# A nanobody interface on a Corynebacterium thioesterase domain

A glutamine on an N-terminal helix marks this site on the target, a thioesterase domain-containing protein from Corynebacterium: the nanobody's CDR1, CDR2 and framework all meet around it. All structures and effects on binding described here are computed rather than measured, and may be mistaken.

Target sequence: MKFDHLIQKAADAPLTTDELEEFNALNTGFDAALSIRYTHISASGTRAQIHVTDTHLQPMGLVHGGVFTAIAESVGSVAGCCAAGGPVVGVNNNTDFIRSVGAGVIEAEATPIHLGRSTQVWEVHLNHRGNIVARTTLRTLVLDRELGDSG

Starting nanobody: QVQLVESGGALVQPGGSLRLSCAASGFTFSDYIMRWYRQAPGKEREWVATISRSGRGTAYEDSVKGRFTISRDDARNTVYLQMNSLKPEDTAVYYCAKHDIDYDTNTVYNSWGQGTQVTVSS

Folding the sequences together gives this model.
């Protein structure tokens, strides 16, 4: 995991402003494709934003349901890694879509429901202009594998 | 009841090596990730290395990668930090830590040892 040192630091205390900037600058893959921007990273919870653009929209001009699911997965999984002090994988993502969004900023916040040795359960609330628009329960599994690139 | 006792800190010349040990008791050692931290004078305590429960996964702070090796011996309830190519900036009190969770509050915290002093100077 390219963010290994930042995850280890976040296990102790929330990332500082400079550490958050580093984390966001190292963002790659699907999170980068969705332009997810983390605004708080800690072992007790994570917050992030998506500024909606045309690439987030489904054909009828509303934010695709998968975007909500994706940011919830990312925000909950990062929090899970910080809490575990190591890697986690998603096992189940159950997202209720409550209100549609056409533009603006989607804000996601993960908070823990259960932090076990092997299993974590995170609740992610997604908000737009102060209103809940989606809600996720994310179950993760704590891996006992390498924290770096060696096997 | 958790107890962590570090040992092995010493005064050493630049380029030298030390092996730190941390004896653990009061918990099922093999169930927990173990970590090393250090605190230089006037600085905040910083993370140095982490080892997974099985010992198969490790992570290191960038400035020590390639020089320090964390390991564990579950039969002896001990975690180690092998420090090679020591530099003056490695001078610090080194702490062993147990990564833990308060299940009543879902709060992550460390249980700490009292530390062992490492001094690297010519």
């Amino acid at each position: 995991m390219k963010f290994d040192h930042l995850i280890q630091k976040a296990a102790d205390a929330p990332l500082t402003t400079d550490e958050l900037e580093e984390f966001n600058a190292l963002n790659t893959g699907f999170d980068a494709a969705l332009s997810i921007r983390y605004t708080h990273i800690s072992a007790s919870g994570t917050r992030a934003q998506i500024h909606v653009t045309d690439t987030h929209l489904q054909p009828m001009g509303l934010v695709h349901g998968g975007v909500f699911t994706a940011i919830a997965e990312s925000v909950g999984s990062v929090a899970g890694c910080c809490a575990a002090g190591g890697p986690v994988v998603g096992v189940n993502n159950n997202t209720d879509f409550i209100r549609s969004v056409g533009a603006g900023v989607i804000e996601a916040e993960a908070t823990p429901i259960h932090l076990g040795r092997s299993t974590q359960v995170w609740e992610v609330h997604l908000n737009h202009r102060g209103n809940i628009v989606a809600r996720t329960t994310l179950r993760t599994l704590v891996l006992d594998r390498e924290l770096g690139d060696s096997g | 009841q958790v107890q962590l006792v570090e040992s092995g800190g010493a005064l050493v010349q630049p380029g030298g090596s030390l092996r730190l040990s941390c004896a653990a008791s009061g918990f099922t050692f093999s169930d927990y990730i173990m970590r090393w931290y250090r605190q230089a004078p006037g600085k905040e305590r910083e993370w140095v290395a982490t080892i997974s429960r099985s010992g198969r996964g490790t992570a290191y702070e960038d400035s020590v990668k390639g020089r320090f090796t964390i390991s564990r011996d579950d039969a002896r309830n001990t975690v180690y930090l092998q420090m090679n190519s020591l530099k003056p900036e490695d001078t610090a009190v080194y702490y062993c830590a147990k990564h833990d969770i308060d299940y009543d509050t879902n709060t992550v915290y460390n249980s700490w040892g009292q530390g062992t002093q490492v001094t690297v100077s010519s």

Numbering is sequential along each chain and follows no antibody scheme. The glutamine, target Q8, contacts binder R35, W47 and T50, while nearby target D12 pairs with binder R35, Y37 and N110. CDR2 also reaches target D144, and CDR3 lies along the target's P112–L115 strand. Each candidate makes substitutions in the running best, initially this nanobody.

## CDR3 and the target strand

N106M is expected to reduce affinity sharply. Binder N106 hydrogen-bonds to the backbone of target I113 and L115, and the methionine variant cannot be placed reliably on the target. Methionine has no amide, which suggests that the strand needs a polar partner.

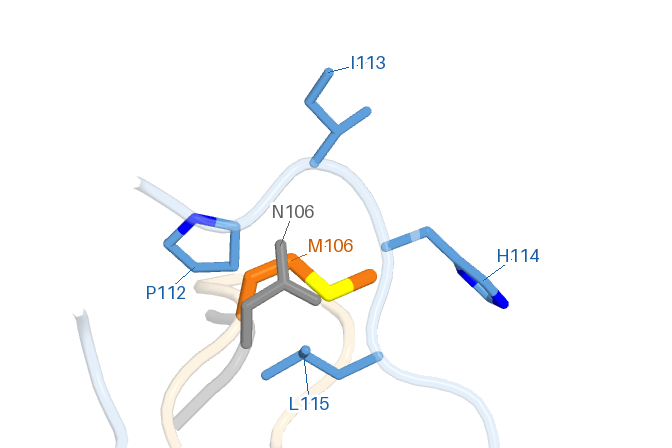
N106M beside target P112–L115, with the old side chain in gray, the new one in orange and target residues in blue. These views use one predicted model apiece and draw its polar contacts as dashes; only those that persist from model to model count as bonds in the text.

A large reduction in affinity is also predicted for T50M + I101F. Binder T50 hydrogen-bonds to target Q8, and binder I101 rests against target L115. Either larger side chain might crowd the interface, but with no dependable model of the complex the cause stays open.

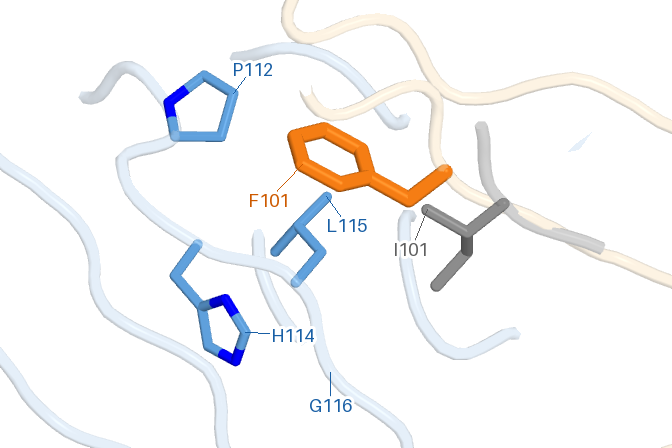
I101F beside target P112, H114, L115 and G116.

I101V + Y103G is expected to enhance affinity and becomes the running best. Both original residues lie against target L115. The smaller V101 keeps that contact and adds target G116 and R117, while G103 only grazes the strand. Binder Y32 gains packing against target R117, and binder N106 against target H114. Less bulk may let CDR3 settle closer, though neither substitution can be credited alone.

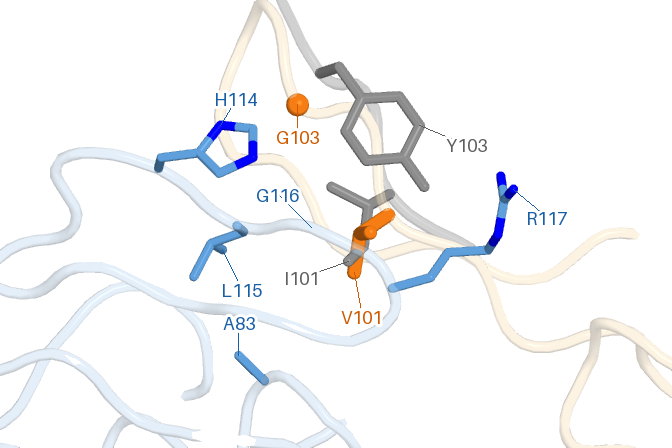
I101V + Y103G with target A83 and H114–R117.

The candidate R35Y + N106S is expected to reduce affinity greatly. It removes the arginine that hydrogen-bonds to target Q8 and forms a salt bridge with target D12, and it shortens the side chain that reaches the strand backbone. No convincing binding arrangement emerges, and either loss could be responsible.

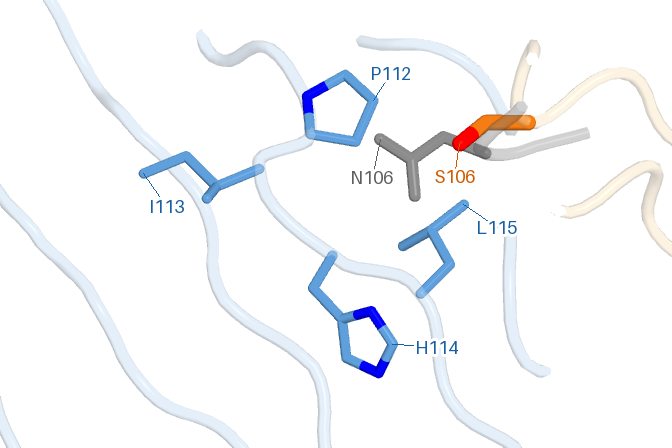
N106S, laid onto the earlier design's pose, beside target P112–L115.

## CDR2 between the helix and the C-terminal loop

R53L on its own brings a steep predicted fall in affinity. Binder R53 hydrogen-bonds to target S118 and the backbone of target R117, and its own backbone bonds to target D144. With leucine, the nanobody's placement is uncertain. A purely hydrophobic side chain probably suits this polar patch poorly.

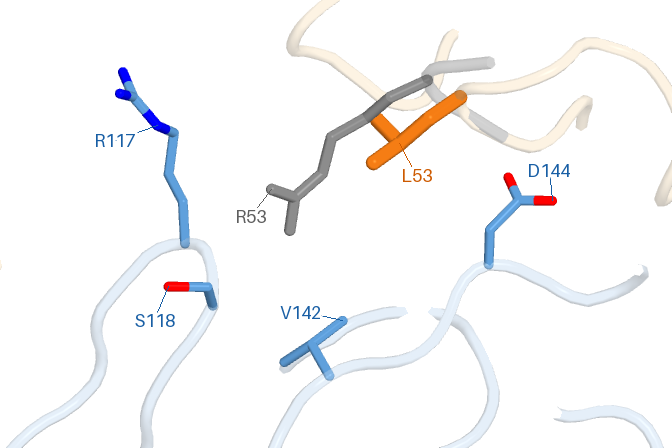
R53L among target R117, S118, V142 and D144.

A59Y is expected to enhance affinity and is carried forward. Alanine scarcely reaches target D4 and Q8, whereas tyrosine lies against both and against target E146. The ring plausibly fills open space between the helix and the C-terminal loop. Elsewhere, binder I33 gains contact with target G85, and binder H99 loses its hydrogen bond to the backbone of target A84.

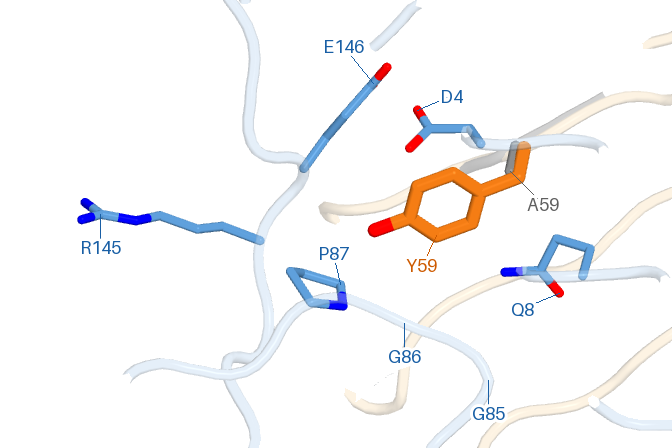
A59Y with target D4, Q8, P87 and E146.

## The alanine patch and its flanks

With H99K, affinity is expected to drop markedly. Binder H99 sits against target A84 and hydrogen-bonds to the backbone of target A83; lysine gives up both for a bond to the backbone of target A11. Binder S52 and S54 also lose contacts with target D144. A flexible, charged chain seems a poor replacement for a ring over these small nonpolar residues.

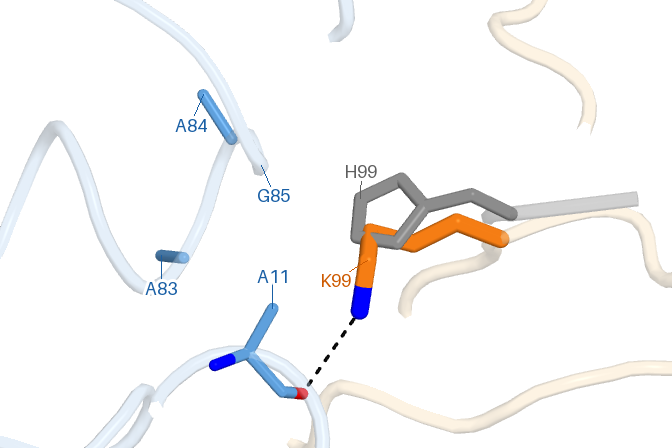
H99K beside target A11, A83, A84 and G85.

N106Q is expected to reduce affinity. Glutamine still lies along the strand and bonds to the backbone of target L115, but the asparagine's bonds to the backbone of target P112 and I113 disappear. Since the amide is retained, the extra methylene probably moves it out of register.

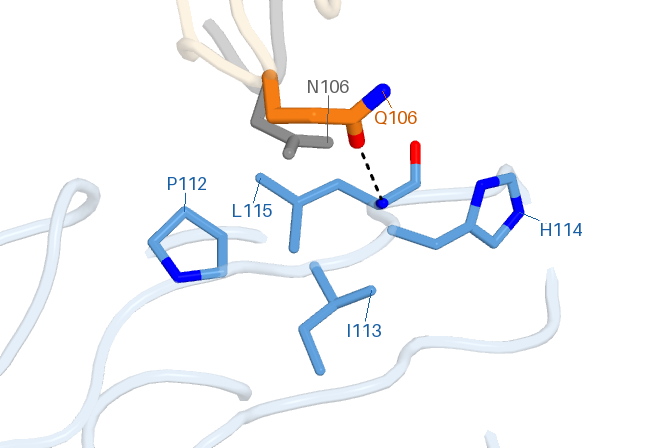
N106Q along target P112–L115.

For S52K, the prediction is a large reduction in affinity. Lysine still touches target D144 but lacks the serine's hydrogen bond to its backbone. Binder R53 also loses its bond to that aspartate, and binder D31 its salt bridge with target R117. Although the charge complements an aspartate, the long side chain appears to disturb a close fit.

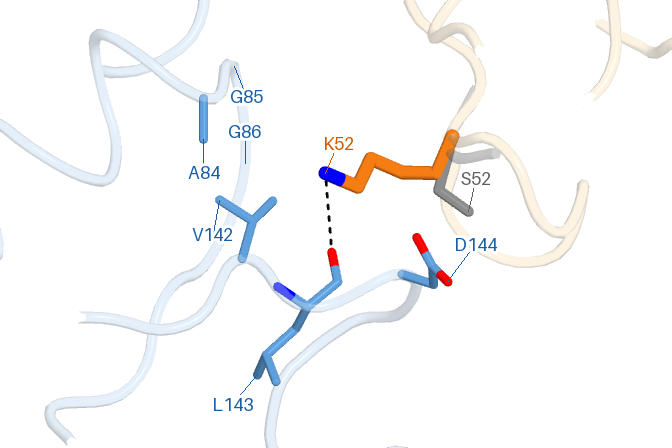
S52K between target A84–G86 and V142–D144.

Y32A + H99W is expected to enhance affinity, and both substitutions enter the running best. Binder A32 gives up the tyrosine's hydrogen bond and packing with target R117. Binder W99 spreads over target A11, A83, A84 and G85 and hydrogen-bonds to the A11 backbone. Binder R56 now meets target R145 and binder D62 meets target H5, while some contacts elsewhere lapse. The broad indole may outweigh the losses, but this candidate does not separate the substitutions.

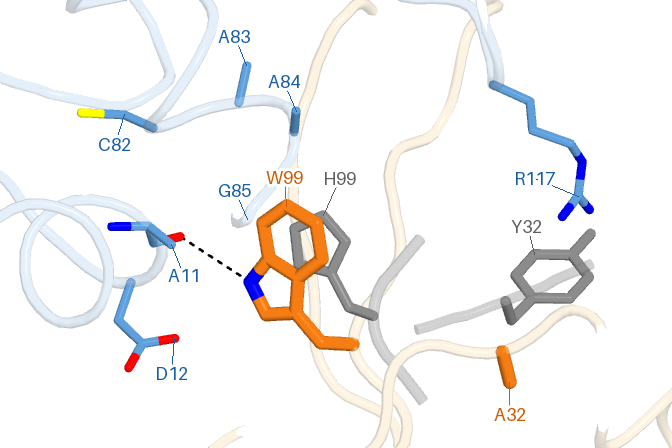
Y32A + H99W with target A11, D12, C82–G85 and R117.

R53K + N106F is predicted to reduce affinity severely. Binder K53 loses the arginine's backbone hydrogen bond to target D144. Binder F106 covers target P112–L115 but makes no hydrogen bonds to that strand, and binder V101 and V108 lose their packing on target L115 and A43, respectively. Both substitutions may contribute.

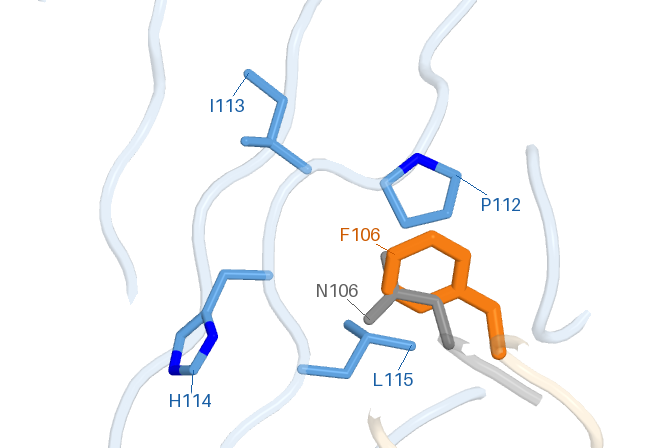
N106F against target P112–L115.

## The CDR2 rim and the N-terminal helix

R56K is expected to leave affinity about the same and is not kept. The arginine rests against target R145, whereas lysine only brushes target E146. That rim contact apparently adds little, at least while the positive charge is preserved.

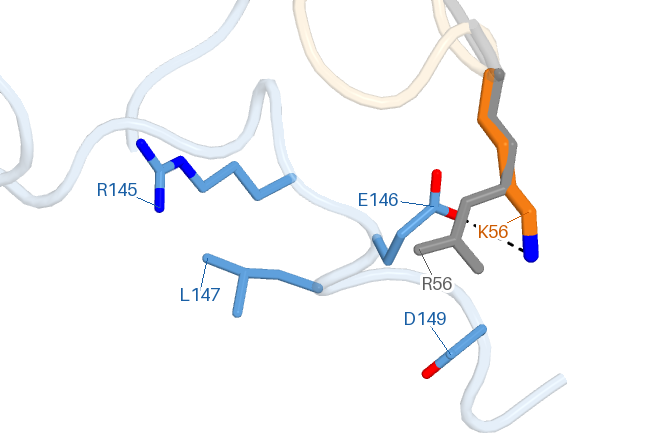
R56K near target R145, E146, L147 and D149.

R56K + W99L is expected to reduce affinity strongly. Because R56K alone makes little difference, W99L is the likely cause. Leucine only skims target A11 and A83–G85 and loses the hydrogen bond to the A11 backbone. Hydrophobic character alone seems insufficient here, as the better-tolerated histidine and tryptophan both offer a flat ring with a hydrogen-bond donor.

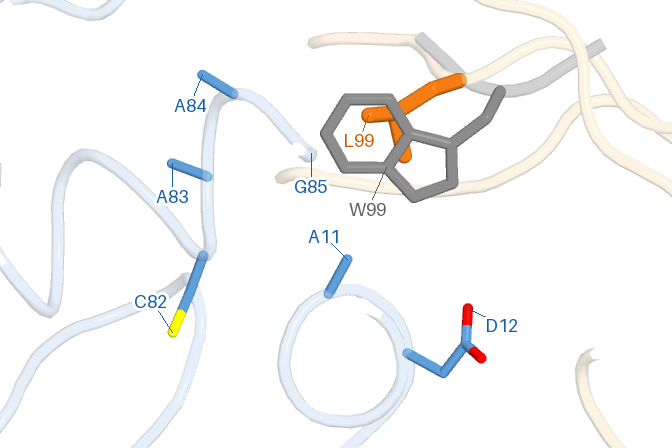
W99L beside target A11, D12 and C82–G85.

Predicted affinity falls steeply with Y59N + V101I. Binder N59 keeps contact with target Q8 but no longer reaches target D4, while I101 lies against target L115 as valine does. Binder W99 also loses its bond to target A11, and binder R56 its contact with target R145. The missing ring is a plausible cause, but added bulk in CDR3 cannot be excluded.

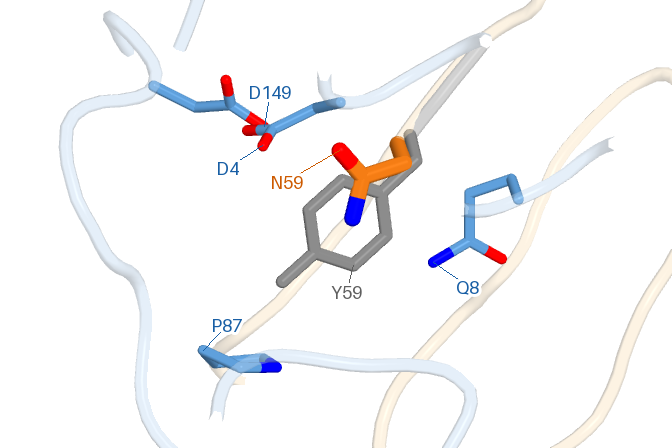
Y59N with target D4, Q8, P87 and D149.

T50R + R53L is expected to reduce affinity greatly. The original residues hydrogen-bond to target Q8 and D144, respectively, and the variant yields no trustworthy complex. R53L is already very unfavorable in an earlier background, so the effect of T50R remains unknown.

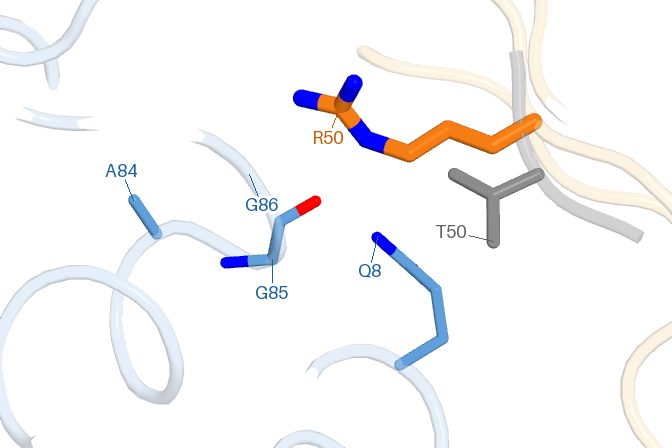
T50R near target Q8 and A84–G86.

## The interface as a whole

The best design overall carries Y32A + A59Y + H99W + I101V + Y103G. Its interface is modelled with confidence, and its predicted affinity is far higher than that of the starting nanobody.

Final nanobody: QVQLVESGGALVQPGGSLRLSCAASGFTFSDAIMRWYRQAPGKEREWVATISRSGRGTYYEDSVKGRFTISRDDARNTVYLQMNSLKPEDTAVYYCAKWDVDGDTNTVYNSWGQGTQVTVSS

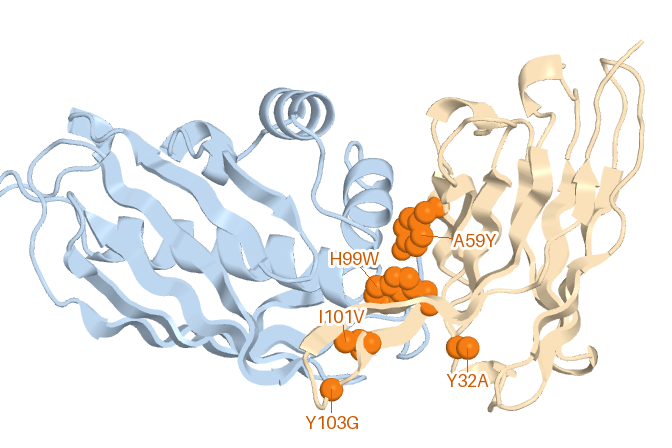
The final complex, with the target in pale blue, the binder in pale orange and side chains that differ from the start as orange spheres.

The predictions favor a binder with asparagine at 106 to pair with the target's strand backbone, a hydrogen-bonding aromatic ring at 99 over the alanine patch, and tyrosine at 59 against target D4 and Q8. Small side chains at binder positions 101 and 103 are favored as a pair. Binder S52, R53 and S54 hold target D144, while binder R35, Y37, T50 and N110 form a polar network around target Q8 and D12, although the members of that network are not tested singly. Binder position 56 accepts arginine or lysine. The same predictions argue against longer or nonpolar side chains at 106, lysine or leucine at 99, lysine at 52 and leucine at 53.